Designing a minibinder for a Streptomyces helix-turn-helix protein

Let's begin with the surface that the binder covers. Our target is a helix-turn-helix domain-containing protein from Streptomyces, possibly just one domain of it. Its helices and loops present a patch of leucines and an isoleucine, next to a glycine-rich stretch, a tyrosine and a histidine, with charged side chains nearby.

Here is the target: MPLRTNGGAVRERRLLKGLTIAEFARHAEYSANHVSQIELGHENGGLGFLRAAAEILDCSIEDITEGVVPRRSPSEASTASASTDAA

And here is the starting binder, 87 residues long: SLPLSEEEARAFLERFIRRYLREDREVVRELLGRGASLESVVEMGASGLYYEIAYKEPEAYPSVPRYVSPSSALEIIRRILREVLAE

Here is the predicted structure of the unmutated complex.
């Protein structure tokens, strides 16, 4: 799994703090549309987003990230067989 | 909005990225200390970059994506991140 912001965790913690997307975005210095896209998983948040969100939501970077360690070596791509089974 | 020249857009982007990565140095070190690869952190640094420029520096935004491709931005981030971490 690649390193990315956990948008669902961000949304849940924002709602628990009683912040609207607009309020959170203003404090984090991001547009509300960008925050919405991150929460929905349509965009990955960046390093600055993680820093700001952790401060505003009073949580750790780990709480709002996923894929901190790569699951697999990048060197192996499974070759999907296009050949037919012996029938 | 007023366009920057290509030279101005590149100079702006490098300064923006350097400031941004310096502010996020602790997050970067935390992610690396937890086992994230340098390249995954570079990709995270590129995430949402142009949305952030559009919000924080709207005068520069139209010129930057015009003159700097996503792959060029990744190379700039990789170079500057190494410089910032060496500080």
């Amino acid at each position: 799994m690649p390193l990315r912001t956990n948008g669902g965790a961000v949304r849940e913690r924002r709602l628990l703090k009683g912040l609207t997307i607009a309020e959170f975005a203003r404090h984090a210095e991001y547009s509300a549309n960008h925050v919405s896209q991150i929460e929905l998983g349509h965009e990955n948040g960046g390093l600055g987003f993680l820093r700001a969100a952790a401060e505003i939501l009073d949580c750790s970077i780990e709480d709002i990230t996923e894929g901190v360690v790569p699951r697999r070596s990048p060197s192996e791509a499974s070759t999907a067989s296009a050949s037919t089974d012996a029938a | 909005s007023l366009p920057l020249s290509e030279e101005e857009a590149r100079a702006f982007l490098e300064r923006f990225i350097r400031r941004y990565l310096r502010e996020d140095r602790e997050v970067v070190r935390e992610l690396l200390g937890r086992g994230a690869s340098l390249e995954s952190v570079v990709e995270m640094g590129a995430s949402g970059l142009y949305y952030e420029i559009a919000y924080k520096e709207p005068e520069a935004y139209p010129s930057v994506p015009r003159y700097v491709s996503p792959s060029s931005a990744l190379e700039i981030i990789r170079r500057i991140l190494r410089e910032v971490l060496a500080e």

All the structures and effects on binding that follow come from a prediction model, with nothing measured at the bench. A script picks the mutations, and each variant is built from and compared with the best design so far, which we call the reference. Residues belong to the binder unless I assign them to the target.

We start in helix 1 with V to A at position 27 and E to Q at position 30. V27 rests against target L50, R51 and I61, and E30 also meets that isoleucine. Per the model, the pair probably lowers affinity. No reliable pose emerges, so we can only suspect that alanine leaves the hydrophobic patch poorly covered.

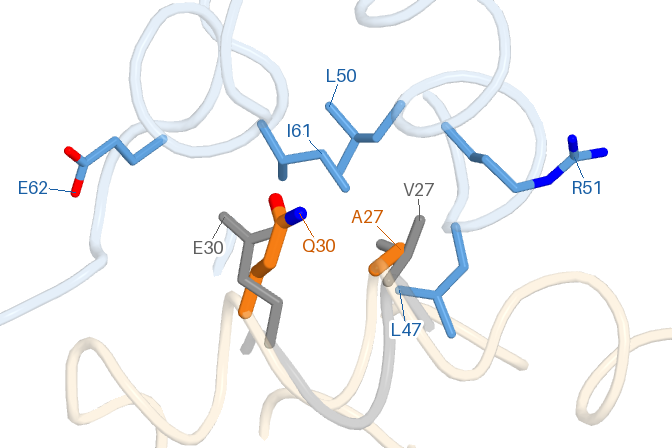
V to A at 27 and E to Q at 30, with old side chains gray, new ones orange, and target residues including L50, R51 and I61 blue. Here and below, any dashes link polar atoms that lie close in one sampled model; the discussion ignores those that don't recur across predictions.

Now take L to K at position 21, E to D at position 23 and K to N at position 56. L21 grazes target L47, E23 makes a salt bridge and a backbone hydrogen bond to target R51, and K56 lies against target E29. The predicted outcome is a less stable complex. The model cannot place this binder with confidence, and we cannot separate the three mutations.

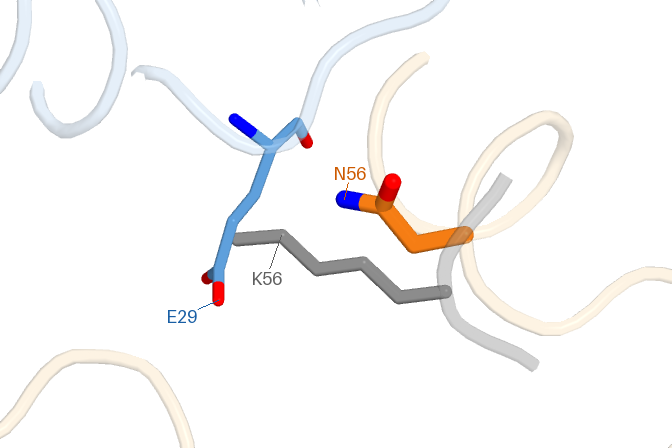
K to N at 56 near target E29, overlaid on the reference pose.

The next variant has E to A at position 30, S to A at position 40 and S to R at position 47. E30 touches target I61, S40 touches target L3, and S47 hydrogen-bonds to target N44. Against the reference, the computed binding outcome is a loss. A40 keeps its contact, but A30 has no lasting partner, R47 only brushes target R4 and N44, and R34 leaves target V68. Arginine may be too bulky to replace this serine.

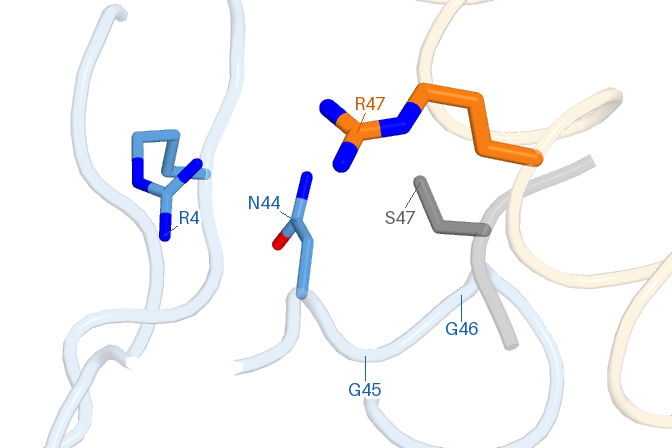
S to R at 47 beside target R4 and N44.

What about K to Q at position 56 alone, where the lysine lies against target E29? The model says this probably weakens binding. Glutamine finds no steady partner, and packing also disappears between R34 and target E62 and between Y55 and target Y30. A positive charge plausibly suits the neighborhood of target E29.

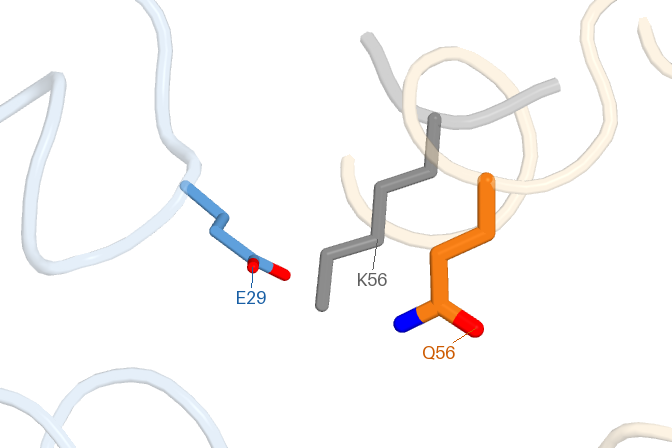
K to Q at 56 beside target E29.

Nearby in helix 2 comes E to S at position 52. The glutamate both packs against and hydrogen-bonds to target Y30. In the prediction, the complex is about as stable as before. Serine hardly reaches the tyrosine, which suggests that those contacts add little net benefit.

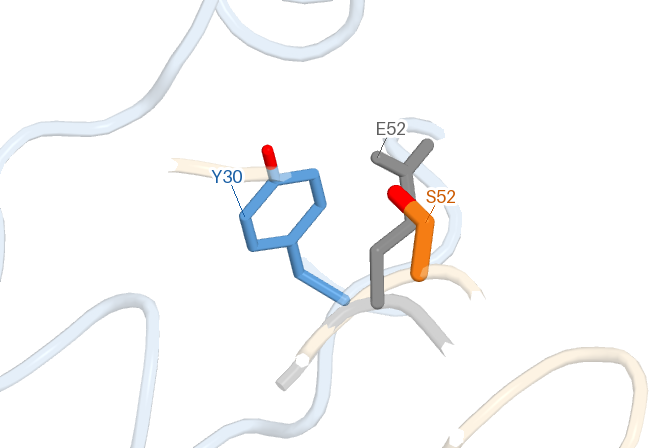
E to S at 52 beside target Y30.

Consider L to Y at position 31, R to E at position 34 and S to Q at position 47. L31 sits against target L3 and I61, R34 forms a salt bridge with target E62 and touches target V68, and S47 bonds to target N44. The modelled result for binding is a large loss, with no dependable pose. Tyrosine could crowd the hydrophobic patch, and glutamate could repel target E62.

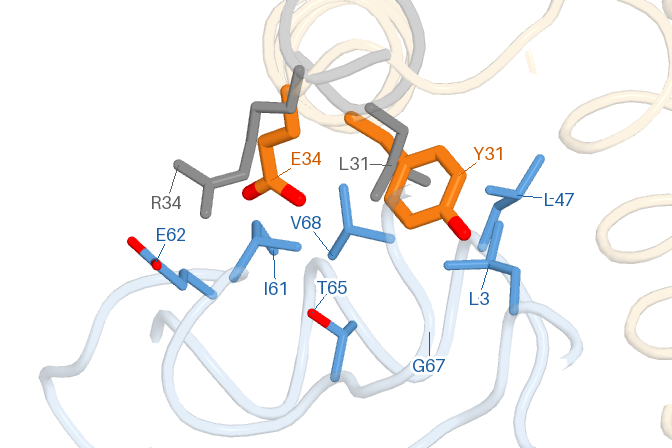
L to Y at 31 and R to E at 34, overlaid on the reference pose near target L3, I61, E62 and V68.

Next are V to P at position 27, S to P at position 40 and E to Y at position 52. V27 covers target L50, R51 and I61, S40 meets target L3, and E52 bonds to target Y30. Per the model, affinity probably falls sharply. There are no trustworthy contacts to read, but proline lacks the backbone hydrogen that a helix relies on, so both binding helices may be disturbed.

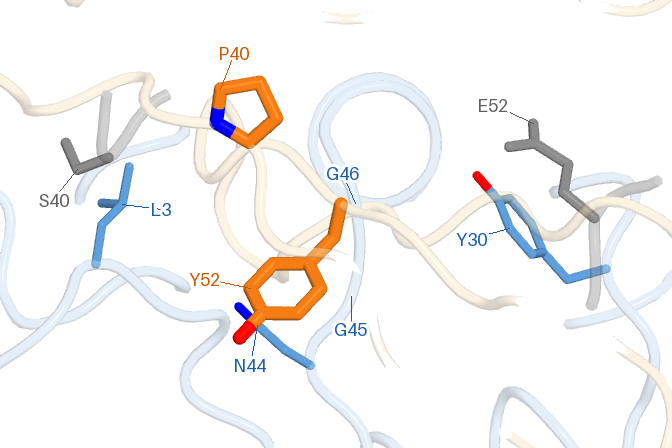
E to Y at 52 and S to P at 40, overlaid on the reference pose near target Y30 and L3.

We turn to S to A at position 37, a loop residue with no regular target contact. The computed stability of the complex is essentially unchanged. Alanine makes no regular contact either, which is presumably why the swap matters so little.

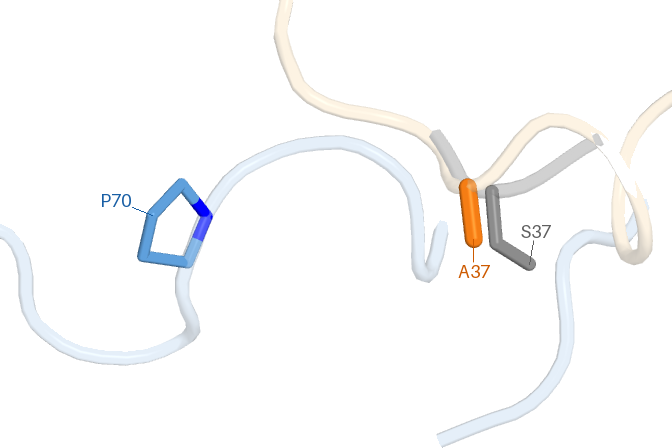
S to A at 37, shown with target P70.

Now combine L to M at position 31, M to V at position 44 and E to W at position 52. L31 touches target L3 and I61, M44 spreads across target L3, R4, G46, L47 and L50, and E52 bonds to target Y30. Relative to the reference, predicted binding suffers a large loss, and the pose is uncertain. A short, branched valine probably cannot fill methionine's space, though the other mutations may contribute.

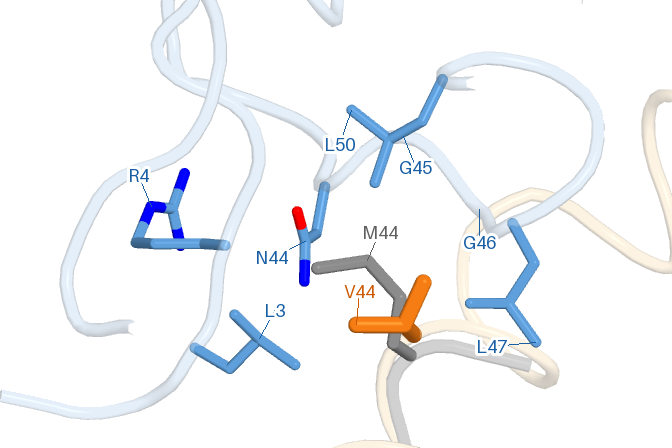
M to V at 44, overlaid on the reference pose among target L3, R4, L47 and L50.

Then we have Y to H at position 51, where the tyrosine leans on target H34 and E43. Per the model, this probably boosts affinity greatly, and the variant becomes the reference. Histidine stays against target H34 and gives up target E43. The smaller ring may fit more comfortably, but the contacts alone do not explain so large an effect.

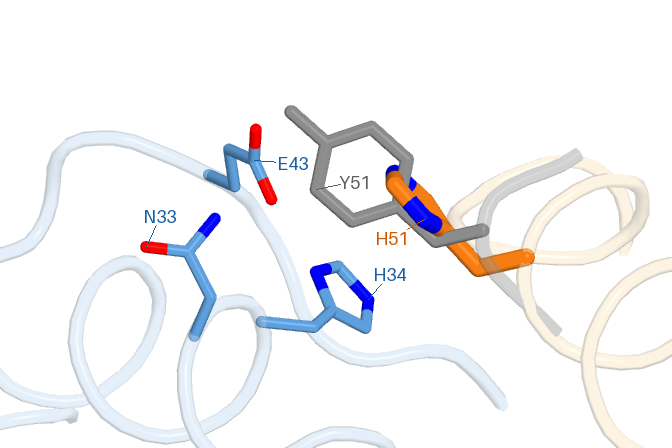
Y to H at 51 beside target H34 and E43.

On that background come D to Q at position 24 and G to A at position 45. D24 touches target L47, bonds to the backbone of target G48 and forms a salt bridge with target R51, while G45 grazes target L47. The pair is predicted to destabilize the complex. Both new residues contact target L47, V28 loses it, and Y20 gains a bond to the backbone of target G48. Glutamine makes neither of aspartate's polar links, a cost that may go uncompensated here.

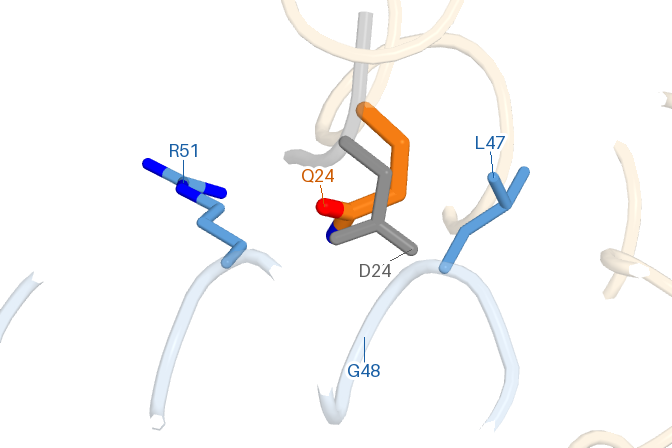
D to Q at 24 beside target L47, G48 and R51.

Try S to G at position 47, where serine now rests against target N44. The expected binding outcome is a loss. Glycine scarcely reaches that asparagine, and its flexibility may also loosen helix 2.

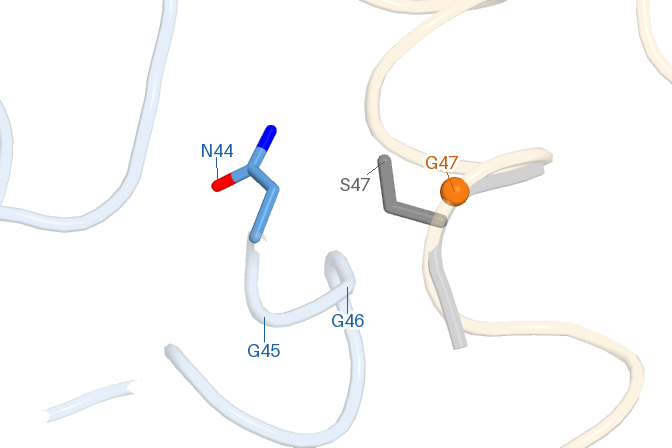
S to G at 47 beside target N44, G45 and G46.

Here we have Y to L at position 20, E to Q at position 30 and K to E at position 56. In this reference, Y20 skims target G48, E30 lies against target I61, and K56 skims target E29. The model suggests that affinity drops. Q30 keeps only a faint touch on the isoleucine, and L20 and E56 have no steady partners. An acid near target E29 may be unwelcome, in keeping with the earlier replacements of K56.

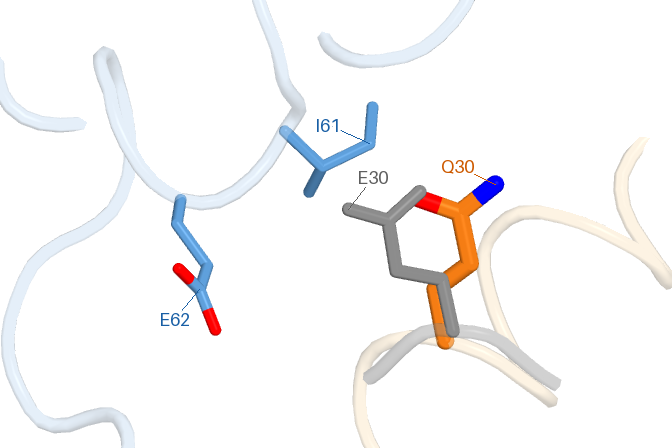
E to Q at 30 beside target I61 and E62.

Next we pair R to M at position 34 with G to D at position 48. R34 lies along target E62 and V68, while G48 hardly touches target H34 and N44. The predicted outcome is a more stable complex, and both mutations are carried forward. M34 contacts target E62, T65 and V68. D48 meets target Y30, H34 and G45, hydrogen-bonding to that histidine and to the backbone of target G46. Elsewhere, Y20 bonds to the backbone of target G48, and K56 nears the like charge of target R51. The new polar links or the methionine packing could be responsible.

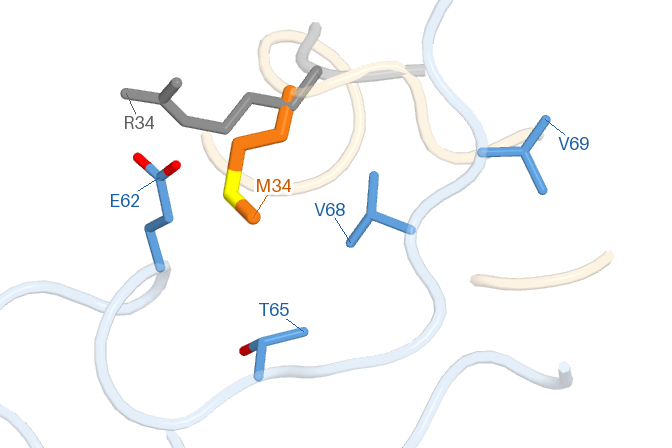
R to M at 34 beside target E62, T65 and V68.

Now take E to R at position 23, D to N at position 24 and V to A at position 28. Both acids form salt bridges with target R51, D24 bonds to the backbone of target G48, and D24 and V28 touch target L47. The computed binding outcome is a gain, and this becomes the reference. R23 lies against target R51 despite their like charges, N24 keeps target L47, and A28 only grazes it. Both salt bridges are gone, and D48 lets go of target H34 and G45. However, Y20 and V27 now pack against target L47, so a closer fit around that leucine may outweigh the losses.

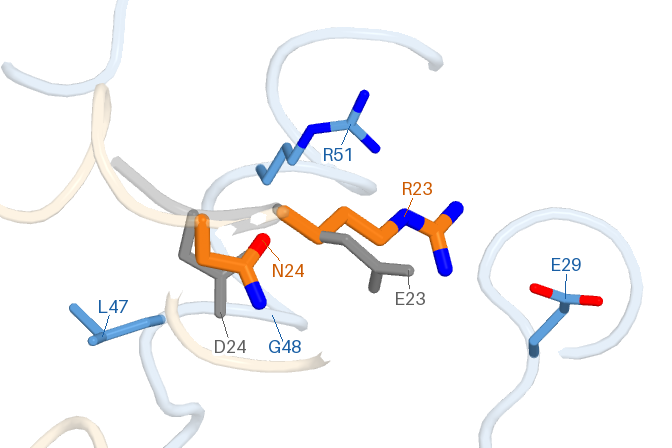
D to N at 24 and E to R at 23 beside target L47, G48 and R51.

Another variant has R to Q at position 23, M to I at position 34 and H to V at position 51. R23 touches target R51, M34 touches target E62 and V68, and H51 now contacts target Y30 and hydrogen-bonds to target H34. Per the model, affinity probably declines. I34 keeps the same partners, Q23 barely reaches the arginine, and V51 touches target H34 without a bond. Y20, V41 and M44 each lose an interaction with target L47. These losses may outweigh new bonds from S47 to target N44 and from D48 to target H34.

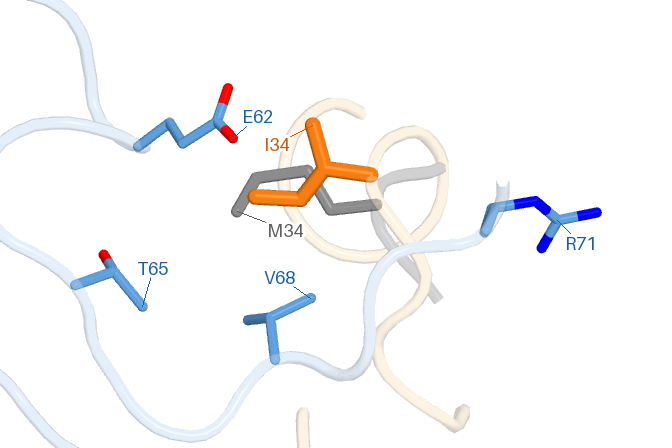
M to I at 34 beside target E62, T65 and V68.

Consider L to Q at position 21, L to E at position 31 and M to F at position 44. L21 grazes target L47, L31 meets target L3 and I61, and M44 nestles among target L3, R4, G46, L47 and L50. The modelled complex is strongly destabilized and has no convincing pose. Burying a charge at 31 and forcing in a rigid ring at 44 are both plausible causes.

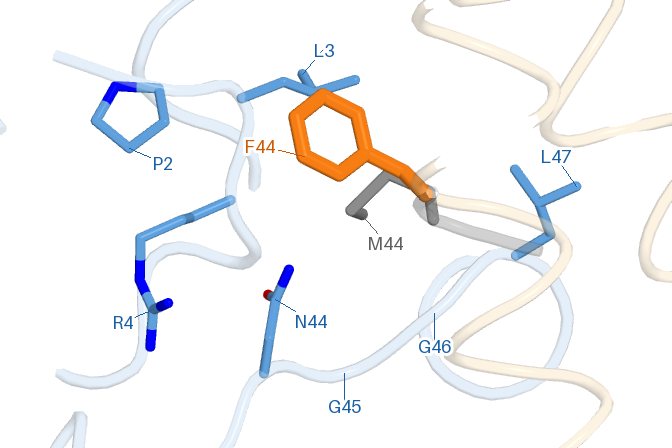
M to F at 44, overlaid on the reference pose near target L3, R4 and L47.

Now come G to A at position 45, A to L at position 46 and P to A at position 65. G45 brushes target L47, and the other two have no lasting target contact. Against the reference, predicted binding is a wash, so these mutations are not kept. A45 settles against target L47, while L46 and A65 stay uninvolved. D48 gains a bond to the target backbone as M44 and S47 each lose one, so the changes may cancel.

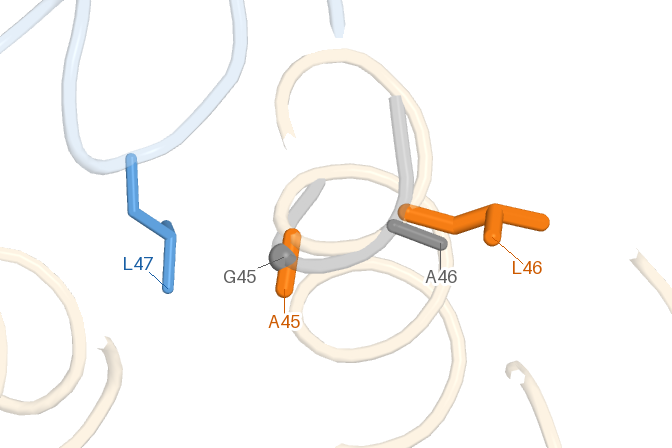
G to A at 45 and A to L at 46, shown with target L47.

The best design overall therefore carries R23, N24, A28, M34, D48 and H51. It is predicted to bind far better than the start, through a confidently modelled interface.

Here is its sequence: SLPLSEEEARAFLERFIRRYLRRNREVARELLGMGASLESVVEMGASDLYHEIAYKEPEAYPSVPRYVSPSSALEIIRRILREVLAE

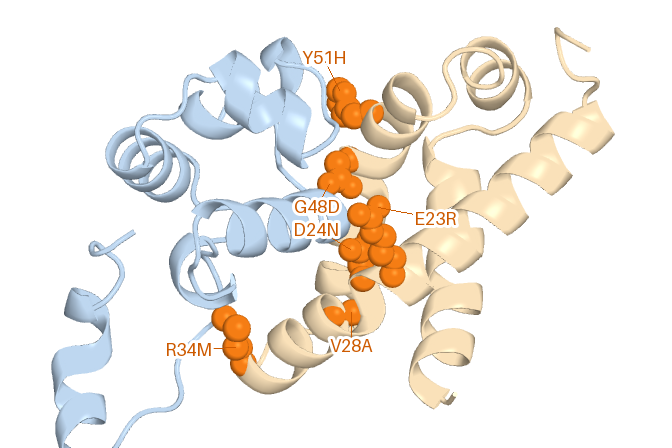
The whole final complex, with the target pale blue, the binder pale orange and side chains that differ from the start as orange spheres.

So what does this target want? The predictions favor hydrophobic cover for target L3, L47, L50 and I61, supplied by V27, L31, V41 and a long, flexible M44, with Y20 bonding to the adjacent target backbone. Along helix 2 they favor compact polar residues: serine at 47 and aspartate at 48 against the target's glycine-rich stretch, and histidine at 51 against target H34, the one gain traced to a single mutation. Lysine at 56 suits target E29, and methionine at 34 fits beside target E62 and V68. The salt bridges to target R51 appear dispensable when R23, N24 and A28 arrive together, and position 52 tolerates serine.

The predictions argue against glycine at 47 and against removing the positive charge at 56. With less certainty, because the mutations come in groups, they also discourage prolines within the binding helices, long side chains at 47, alanine at 27, a charge or a ring at 31, and a branched or aromatic replacement for M44.